# Nanobody mutations against 4-hydroxybenzoyl-CoA thioesterase

Target, 4-hydroxybenzoyl-CoA thioesterase from Pseudomonadota: MALVSRHEVTVEWGDCDPAGIVYYPSYFRWCDQASHRLLAMAGATHNTRGGPWTEGTPLVAAECSFKRASQPGEKLLVESHVSRFGRSSFTITHVFRDVTGEIAAQGTETRIWAKKTGDARSLNAVPIPEDVRKRLGG

Starting nanobody (VHH): EVQLVESGGGLVQAGGSLGLSCSASGLTISYASTGWYRQAPGKQREFVARITWGGSTYYADTVKGRFTISRDNAKNTVYLQMNSLKPEDTAVYYCSSFEGVTPDYWGQGTLVTVSS

Structure prediction before any mutation:
Amino acid sequence: MALVSRHEVTVEWGDCDPAGIVYYPSYFRWCDQASHRLLAMAGATHNTRGGPWTEGTPLVAAECSFKRASQPGEKLLVESHVSRFGRSSFTITHVFRDVTGEIAAQGTETRIWAKKTGDARSLNAVPIPEDVRKRLGG
Amino acid sequence: EVQLVESGGGLVQAGGSLGLSCSASGLTISYASTGWYRQAPGKQREFVARITWGGSTYYADTVKGRFTISRDNAKNTVYLQMNSLKPEDTAVYYCSSFEGVTPDYWGQGTLVTVSS
Repeated sequence: MALVSRHEVTVEWGDCDPAGIVYYPSYFRWCDQASHRLLAMAGATHNTRGGPWTEGTPLVAAECSFKRASQPGEKLLVESHVSRFGRSSFTITHVFRDVTGEIAAQGTETRIWAKKTGDARSLNAVPIPEDVRKRLGG
Repeated sequence: EVQLVESGGGLVQAGGSLGLSCSASGLTISYASTGWYRQAPGKQREFVARITWGGSTYYADTVKGRFTISRDNAKNTVYLQMNSLKPEDTAVYYCSSFEGVTPDYWGQGTLVTVSS
């Protein structure tokens, strides 16, 4: 079974555009936060894998579909899990539901597991560590 | 296989109280978000109450202050205590749960009739 990160988000006035509904980049910020919550649950933060910034999970692609508008004061129920594993890559699916259970938005993020090489600023893709893969449900 | 079974429906006089139960098997209620919904004849199904994985509760405005949702994780059961019942509360009551991105699971419903 996949590891699932669960949390609630209160829509704040600062998350919204002048029309009083969520400004769409807020969903991408929420996706990023949810991914970091999920990865932390699996012991996959930069601080747990050989010290700061030696490994990472850079984002390769992100997308989000929007089903209904949300307004300030509303609650979003967020569930996130890894929906696909490759050798080095993985895709996290995020589902945002309102309190009635209706889907407000769905997002995906594709990330890779990567390590620093030498003194270069680039990261090279490496296989997802076996322990992390197992904890994430792969 | 996941099953949700509602119980506790019946006939009650206006102003009375009734407790509904939703017993789950095949899923763990503490990892699910479970809601109560109701459908009166000729009307659309409407949201009544929800208890989330974290224990937060939410209510439709029409029942706030009169209904209370709760759960017992040891019994894998979600409850809906309905007080100060009105004839408008007459409906078939359903529980529904979601866990992760799976489709919602639904019970078969239990009838509540509130007489004047």

The site is a stretch of the target's β-strands and nearby loops, where charged R6, E8, E79 and R97 lie among nonpolar L77, V95 and V99. The binder's CDR1 meets target R6, CDR2 gathers around target E8 and L77, and CDR3 covers target E79, H81 and R97. Binder framework residues Y37 and F47 reach the target loop containing V99 and T100.

Numbering is sequential along each chain and follows no antibody scheme. All structures and binding outcomes here are computed, not measured. Each mutant is made from the running best, initially the starting nanobody, and compared with it.

## S33I + T52I

S33I + T52I is predicted to diminish binding sharply. In the running best, binder T52 hydrogen-bonds to target E8 and rests against target L77, which binder S33 only grazes. Isoleucine has no hydroxyl to offer E8, a plausible cost, but the mutant cannot be placed reliably on the target, so its contacts are unknown.

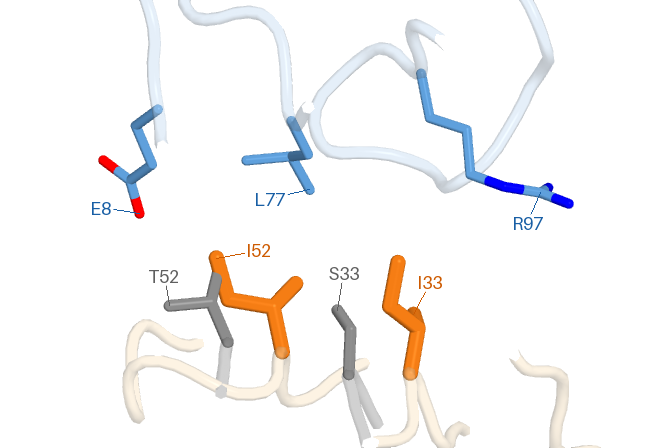
T52I and S33I near target E8, L77 and R97, with old side chains in gray, new ones in orange and target residues in blue. The close-ups each come from a single predicted structure, whose polar contacts are dashed; the text counts only contacts that most of the models share.

## Y31W + S33Y

The Y31W + S33Y mutant is expected to be a much weaker binder. Binder Y31 hydrogen-bonds to target R6 through its backbone, which tryptophan could also do in principle. Both mutations enlarge CDR1 side chains and may crowd the interface, though there is no dependable model of the complex to confirm this.

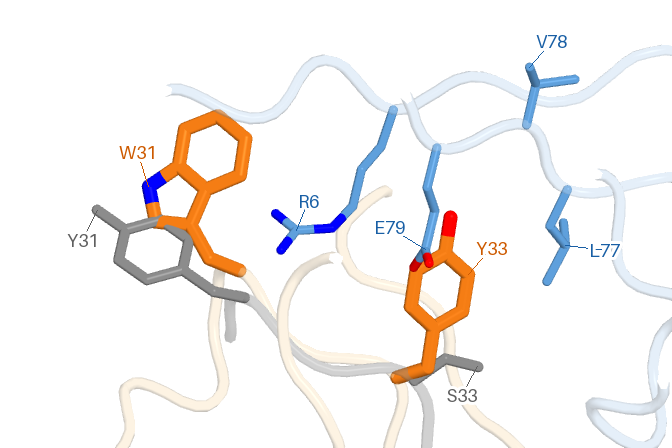
S33Y and Y31W beside target R6, L77, V78 and E79.

## T52F + G100F + V101G

T52F + G100F + V101G is predicted to be severely damaging. It removes the binder T52 hydroxyl that bonds to target E8 and the binder V101 side chain that lies against target H81 and V95. It also adds a ring at binder position 100, whose backbone bonds to target E79. The binding mode becomes uncertain, and no single mutation can be blamed.

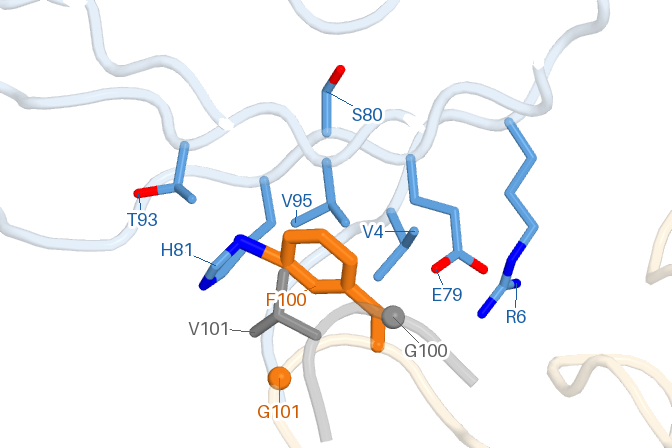
G100F and V101G with target residues including E79, H81 and V95.

## A32Y + V101E

A32Y + V101E is expected to reduce affinity greatly. Binder A32, in CDR1, has no consistent contact with the target, so a tyrosine there might disturb the loop itself. Binder V101 trades a nonpolar side chain beside target H81 and V95 for a charged one. Without a trustworthy placement of the mutant, the contacts do not explain the loss.

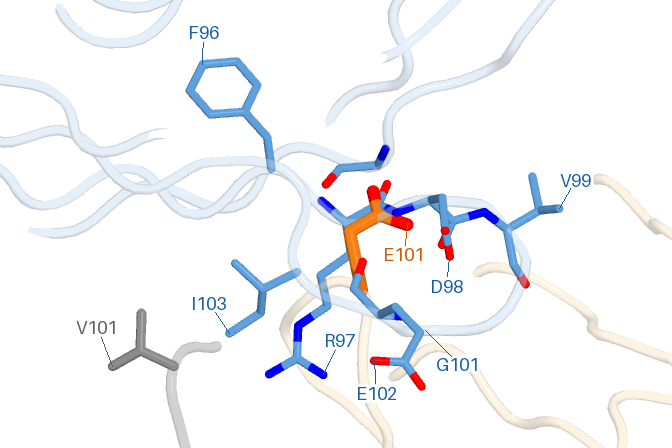
V101E, with the mutant laid onto the running best's pose, shown with target residues including L77, R97 and E102.

## S33I + E99K + V101P

Combining S33I + E99K + V101P is expected to hurt badly. Binder E99 forms a salt bridge with target R6, and lysine would put like charges together. Proline may also constrain CDR3, while isoleucine adds bulk near target L77. These remain inferences, since the modelled complex is unreliable.

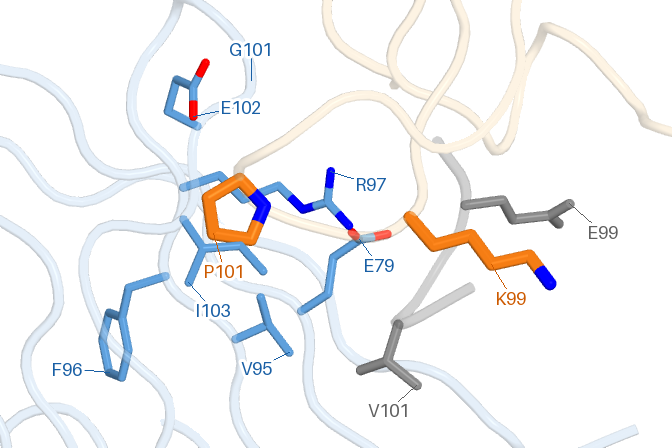
V101P and E99K, with the mutant laid onto the running best's pose, shown with target residues including E79, V95 and R97.

## Y31T + F98Y

Y31T + F98Y is predicted to boost binding. Binder T31 keeps the backbone hydrogen bond to target R6, suggesting that this CDR1 position needs no aromatic ring. In CDR3, Y98 lies against target E79 and R97 as phenylalanine does. These unchanged contacts do not explain the gain or show which mutation supplies it. Both are carried forward in the new running best.

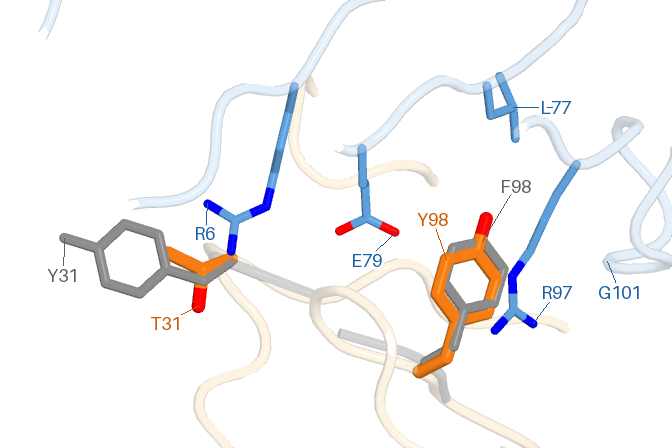
F98Y and Y31T with target R6, L77, E79, R97 and G101.

## T52L + Y58V + E99D

T52L + Y58V + E99D is expected to give a far weaker binder. Binder L52 still touches target L77 and binder V58 still touches target V99, but neither hydrogen-bonds to target E8, and position 58 loses target K75. Binder F47 and R50 also lose their hold on target V99. Binder D99 gains a backbone hydrogen bond to target R6, which E99 only brushes in the running best, but this apparently cannot offset the losses around CDR2.

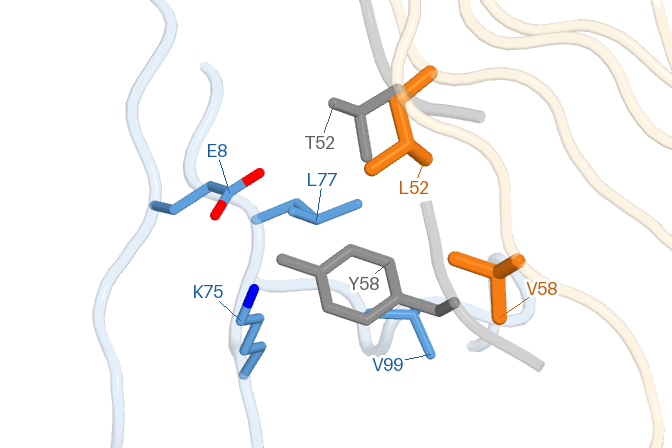
Y58V and T52L beside target E8, K75, L77 and V99.

## S33R + G100A

S33R + G100A is predicted to be highly damaging. A long, charged arginine replaces binder S33 at the edge of target L77, and a methyl group is added where the binder backbone bonds to target E79. No clear binding mode emerges. Every mutant so far that enlarges S33 fares poorly, which hints at limited room, although none changes it alone.

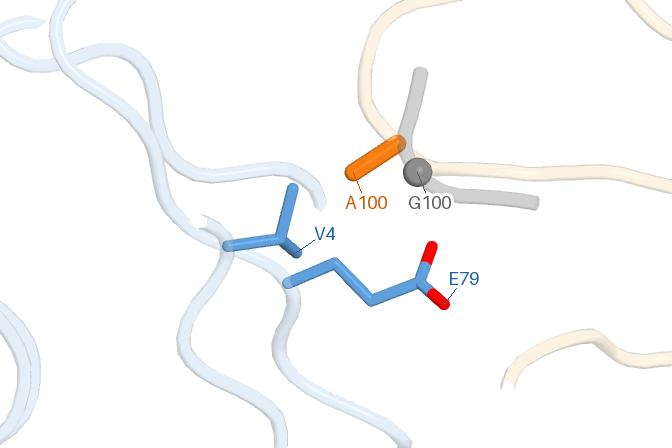
G100A near target V4 and E79.

## S56N + Y58F

The pair S56N + Y58F is expected to reduce affinity. Binder N56 keeps the hydrogen bond to target E8. Binder F58 stays against target K75 and V99 and adds L77, but lacks the hydroxyl that bonds to E8, and binder T52 loses its bond to E8 too. Extra nonpolar contact seems a poor exchange for polar partners around this carboxylate.

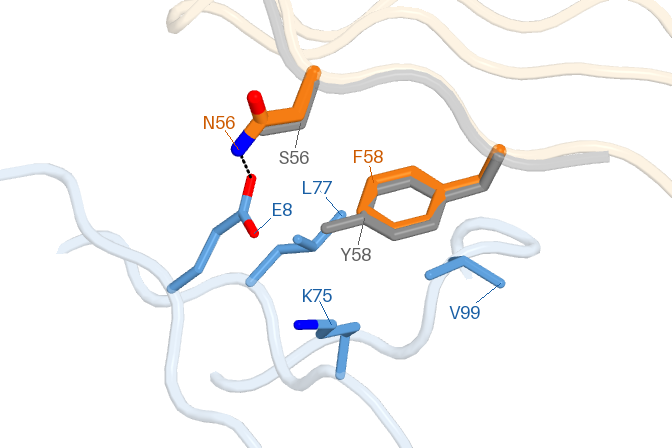
Y58F and S56N with target E8, K75, L77 and V99.

## Y58L + Y98H

Y58L + Y98H is predicted to diminish binding greatly. Leucine cannot reproduce the hydrogen bond from binder Y58 to target E8, and histidine offers a smaller, more polar ring where binder Y98 meets target E79 and R97. Either could matter, but the mutant's position on the target is too uncertain to tell.

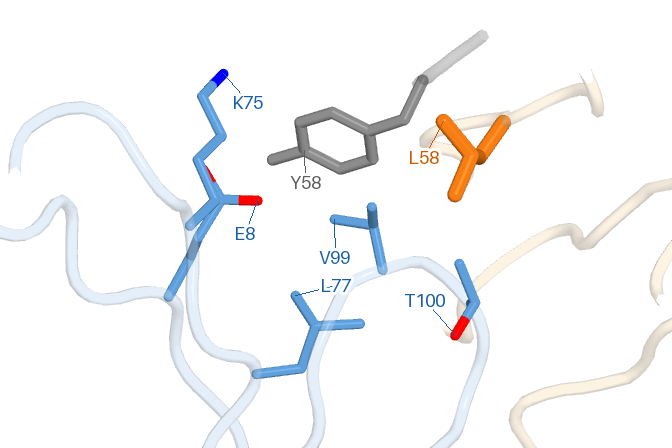
Y58L near target E8, K75, L77, V99 and T100.

## W53Y + Y98R + G100N

With W53Y + Y98R + G100N, the nanobody is expected to be a much weaker binder. Binder W53 spans target R6, H7, E8, L77 and E79 and hydrogen-bonds to E79, a footprint tyrosine probably cannot fill. Binder R98 would bring positive charge near target R97, and binder N100 adds a polar side chain near E79. The new contacts cannot be modelled with confidence.

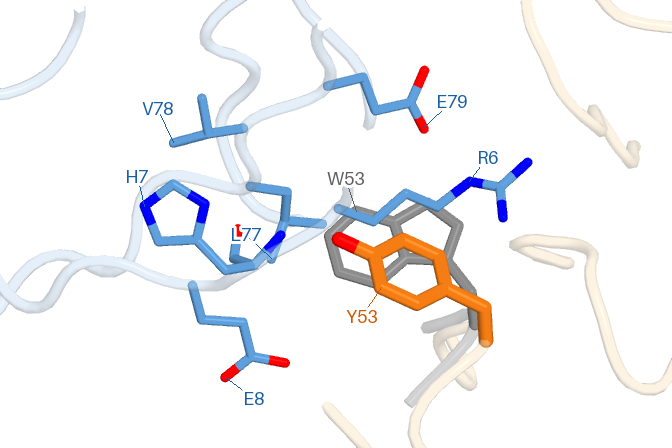
W53Y among target R6, H7, E8, L77, V78 and E79.

## S56T + Y58F + Y98K

S56T + Y58F + Y98K is expected to hurt severely. Binder S56 and Y58 both bond to target E8; threonine keeps a hydroxyl but adds a branch, while phenylalanine has no hydroxyl. Lysine replaces the ring of binder Y98 with a charge that target R97 may repel. No credible complex is available to separate these effects.

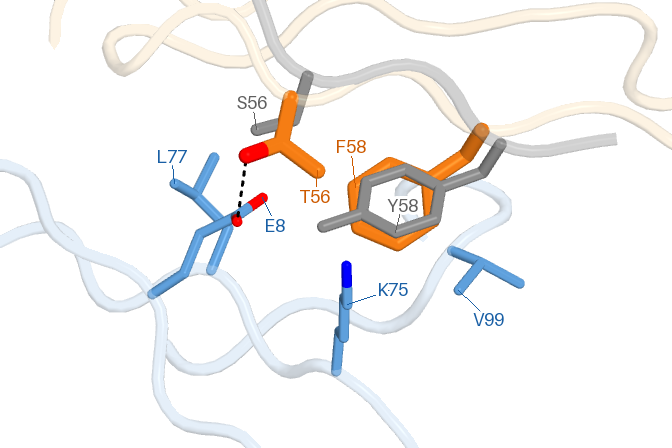
Y58F and S56T beside target E8, K75, L77 and V99.

## Y58I + V101M

Y58I + V101M is predicted to be very damaging. Binder position 58 gives up both the hydroxyl facing target E8 and the ring against target K75 and V99. Methionine keeps binder position 101 nonpolar beside target H81 and V95, but is longer and more flexible. The mutant's placement is unresolved, though the outcome matches other losses of Y58.

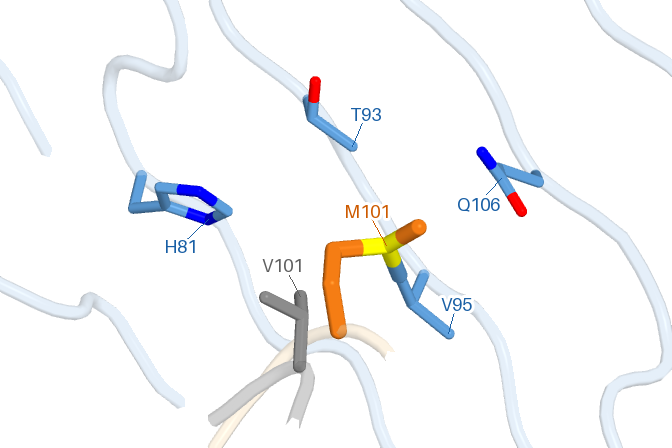
V101M near target H81, T93, V95 and Q106.

## R50H + Y98F + G100E

R50H + Y98F + G100E is expected to reduce affinity steeply. Binder R50 hydrogen-bonds to the backbone of target V99, which histidine may be too short to reach. Binder E100 would put an acid beside target E79, while Y98F restores the starting residue. Lost reach and charge repulsion are both plausible, but there is no reliable complex in which to check them.

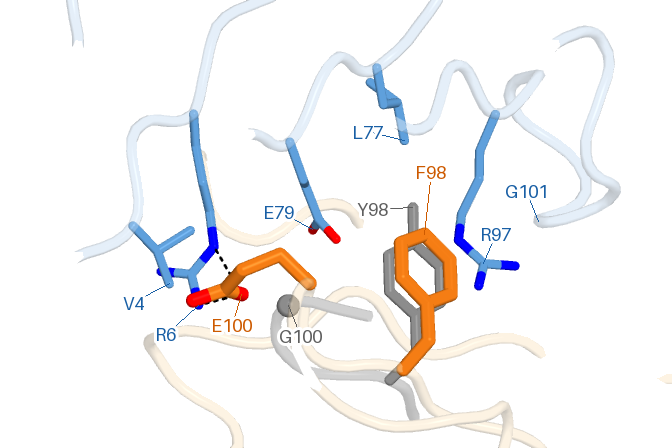
G100E and Y98F with target residues including V4, E79 and R97.

## Y98F + G100L + V101E

Y98F + G100L + V101E is expected to enhance affinity. Binder L100 keeps the backbone hydrogen bond to target E79, adds one to target R97, and nestles against target V4, E79 and H81. Binder F98 retains target E79 and R97 and reaches target L77 and G101, while binder W53 picks up target V78. Binder E101 only skims target H81, T93, V95 and Q106, giving up valine's closer fit.

Leucine plausibly covers surface that glycine leaves bare, although no mutant isolates its effect. All three mutations are carried forward in the new running best.

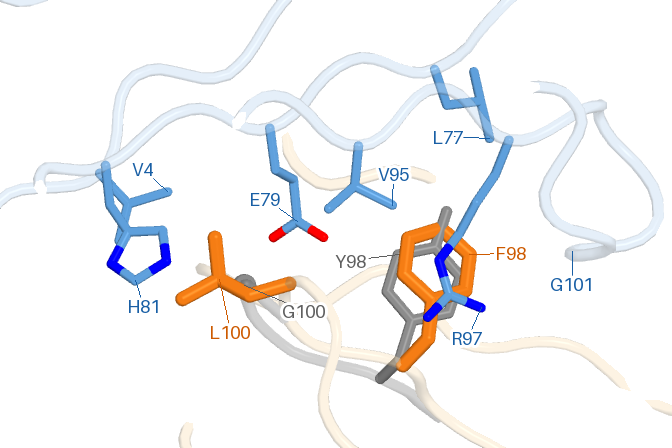
G100L and Y98F among target residues including V4, L77, E79, H81 and R97.

## S56N + L100F + E101Q

S56N + L100F + E101Q is predicted to diminish binding substantially. Binder N56 still bonds to target E8, and binder Q101 gains a hydrogen bond to target H81. Binder F100 spreads onto target S80, T93 and V95 but loses the backbone bond to target R97. Binder F98 loses target L77 and G101, and binder W53 loses target V78. The larger ring may shift its neighbours out of place, though S56N, present in an earlier losing mutant, could also contribute.

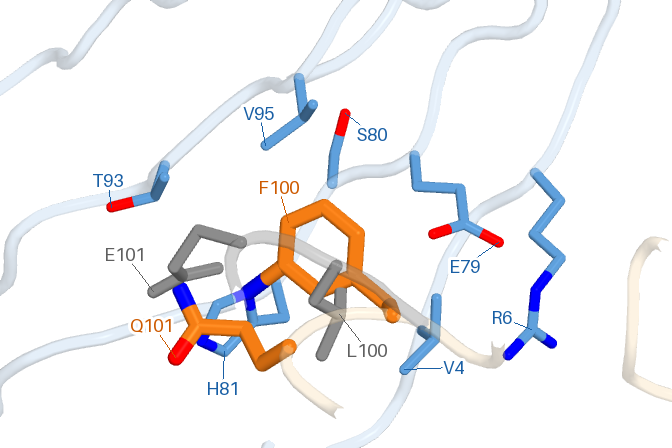
L100F and E101Q with target residues including V4, E79, H81, T93 and V95.

## The overall best design

The best design differs from the start by Y31T + G100L + V101E, with position 98 back to phenylalanine. It is expected to be a much stronger binder than the starting nanobody, and its interface is modelled with confidence.

Final sequence: EVQLVESGGGLVQAGGSLGLSCSASGLTISTASTGWYRQAPGKQREFVARITWGGSTYYADTVKGRFTISRDNAKNTVYLQMNSLKPEDTAVYYCSSFELETPDYWGQGTLVTVSS

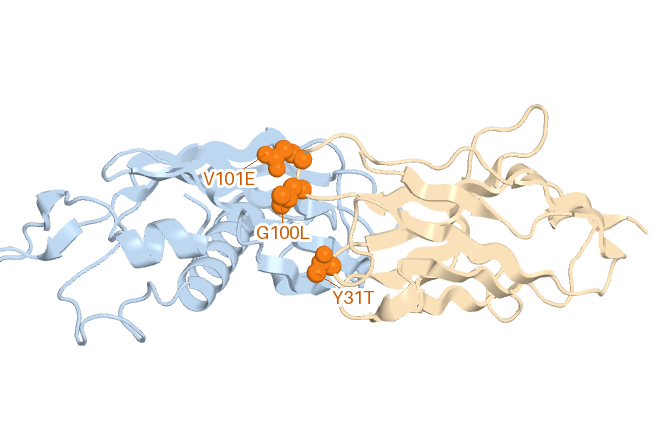
The whole final complex, with the target in pale blue, the binder in pale orange and the side chains that differ from the start as orange spheres.

## What this target wants from a binder

The predictions favor hydroxyl side chains at binder T52, S56 and Y58 around target E8, with the broad ring of binder W53 across the neighbouring strands. Binder Y37, F47 and R50 hold the target loop at V99 and T100, and binder D104 forms a salt bridge with target R97, although Y37, F47 and D104 are untested by mutation.

In CDR3, they favor phenylalanine or tyrosine at position 98 against target E79 and R97, and leucine at position 100 reaching target V4 and H81 with its backbone hydrogen bonds intact. Threonine suffices at binder position 31, which bonds through its backbone, and glutamate is accommodated at binder position 101 alongside L100.

They disfavor mutants that strip hydrogen bonds from target E8, enlarge binder S33, shorten binder R50 or W53, or place like charges beside target R6, E79 or R97. Because the mutations always come in combination, each of these is an inference. A larger side chain that touches more of the target is not necessarily expected to help, especially when contacts elsewhere are lost.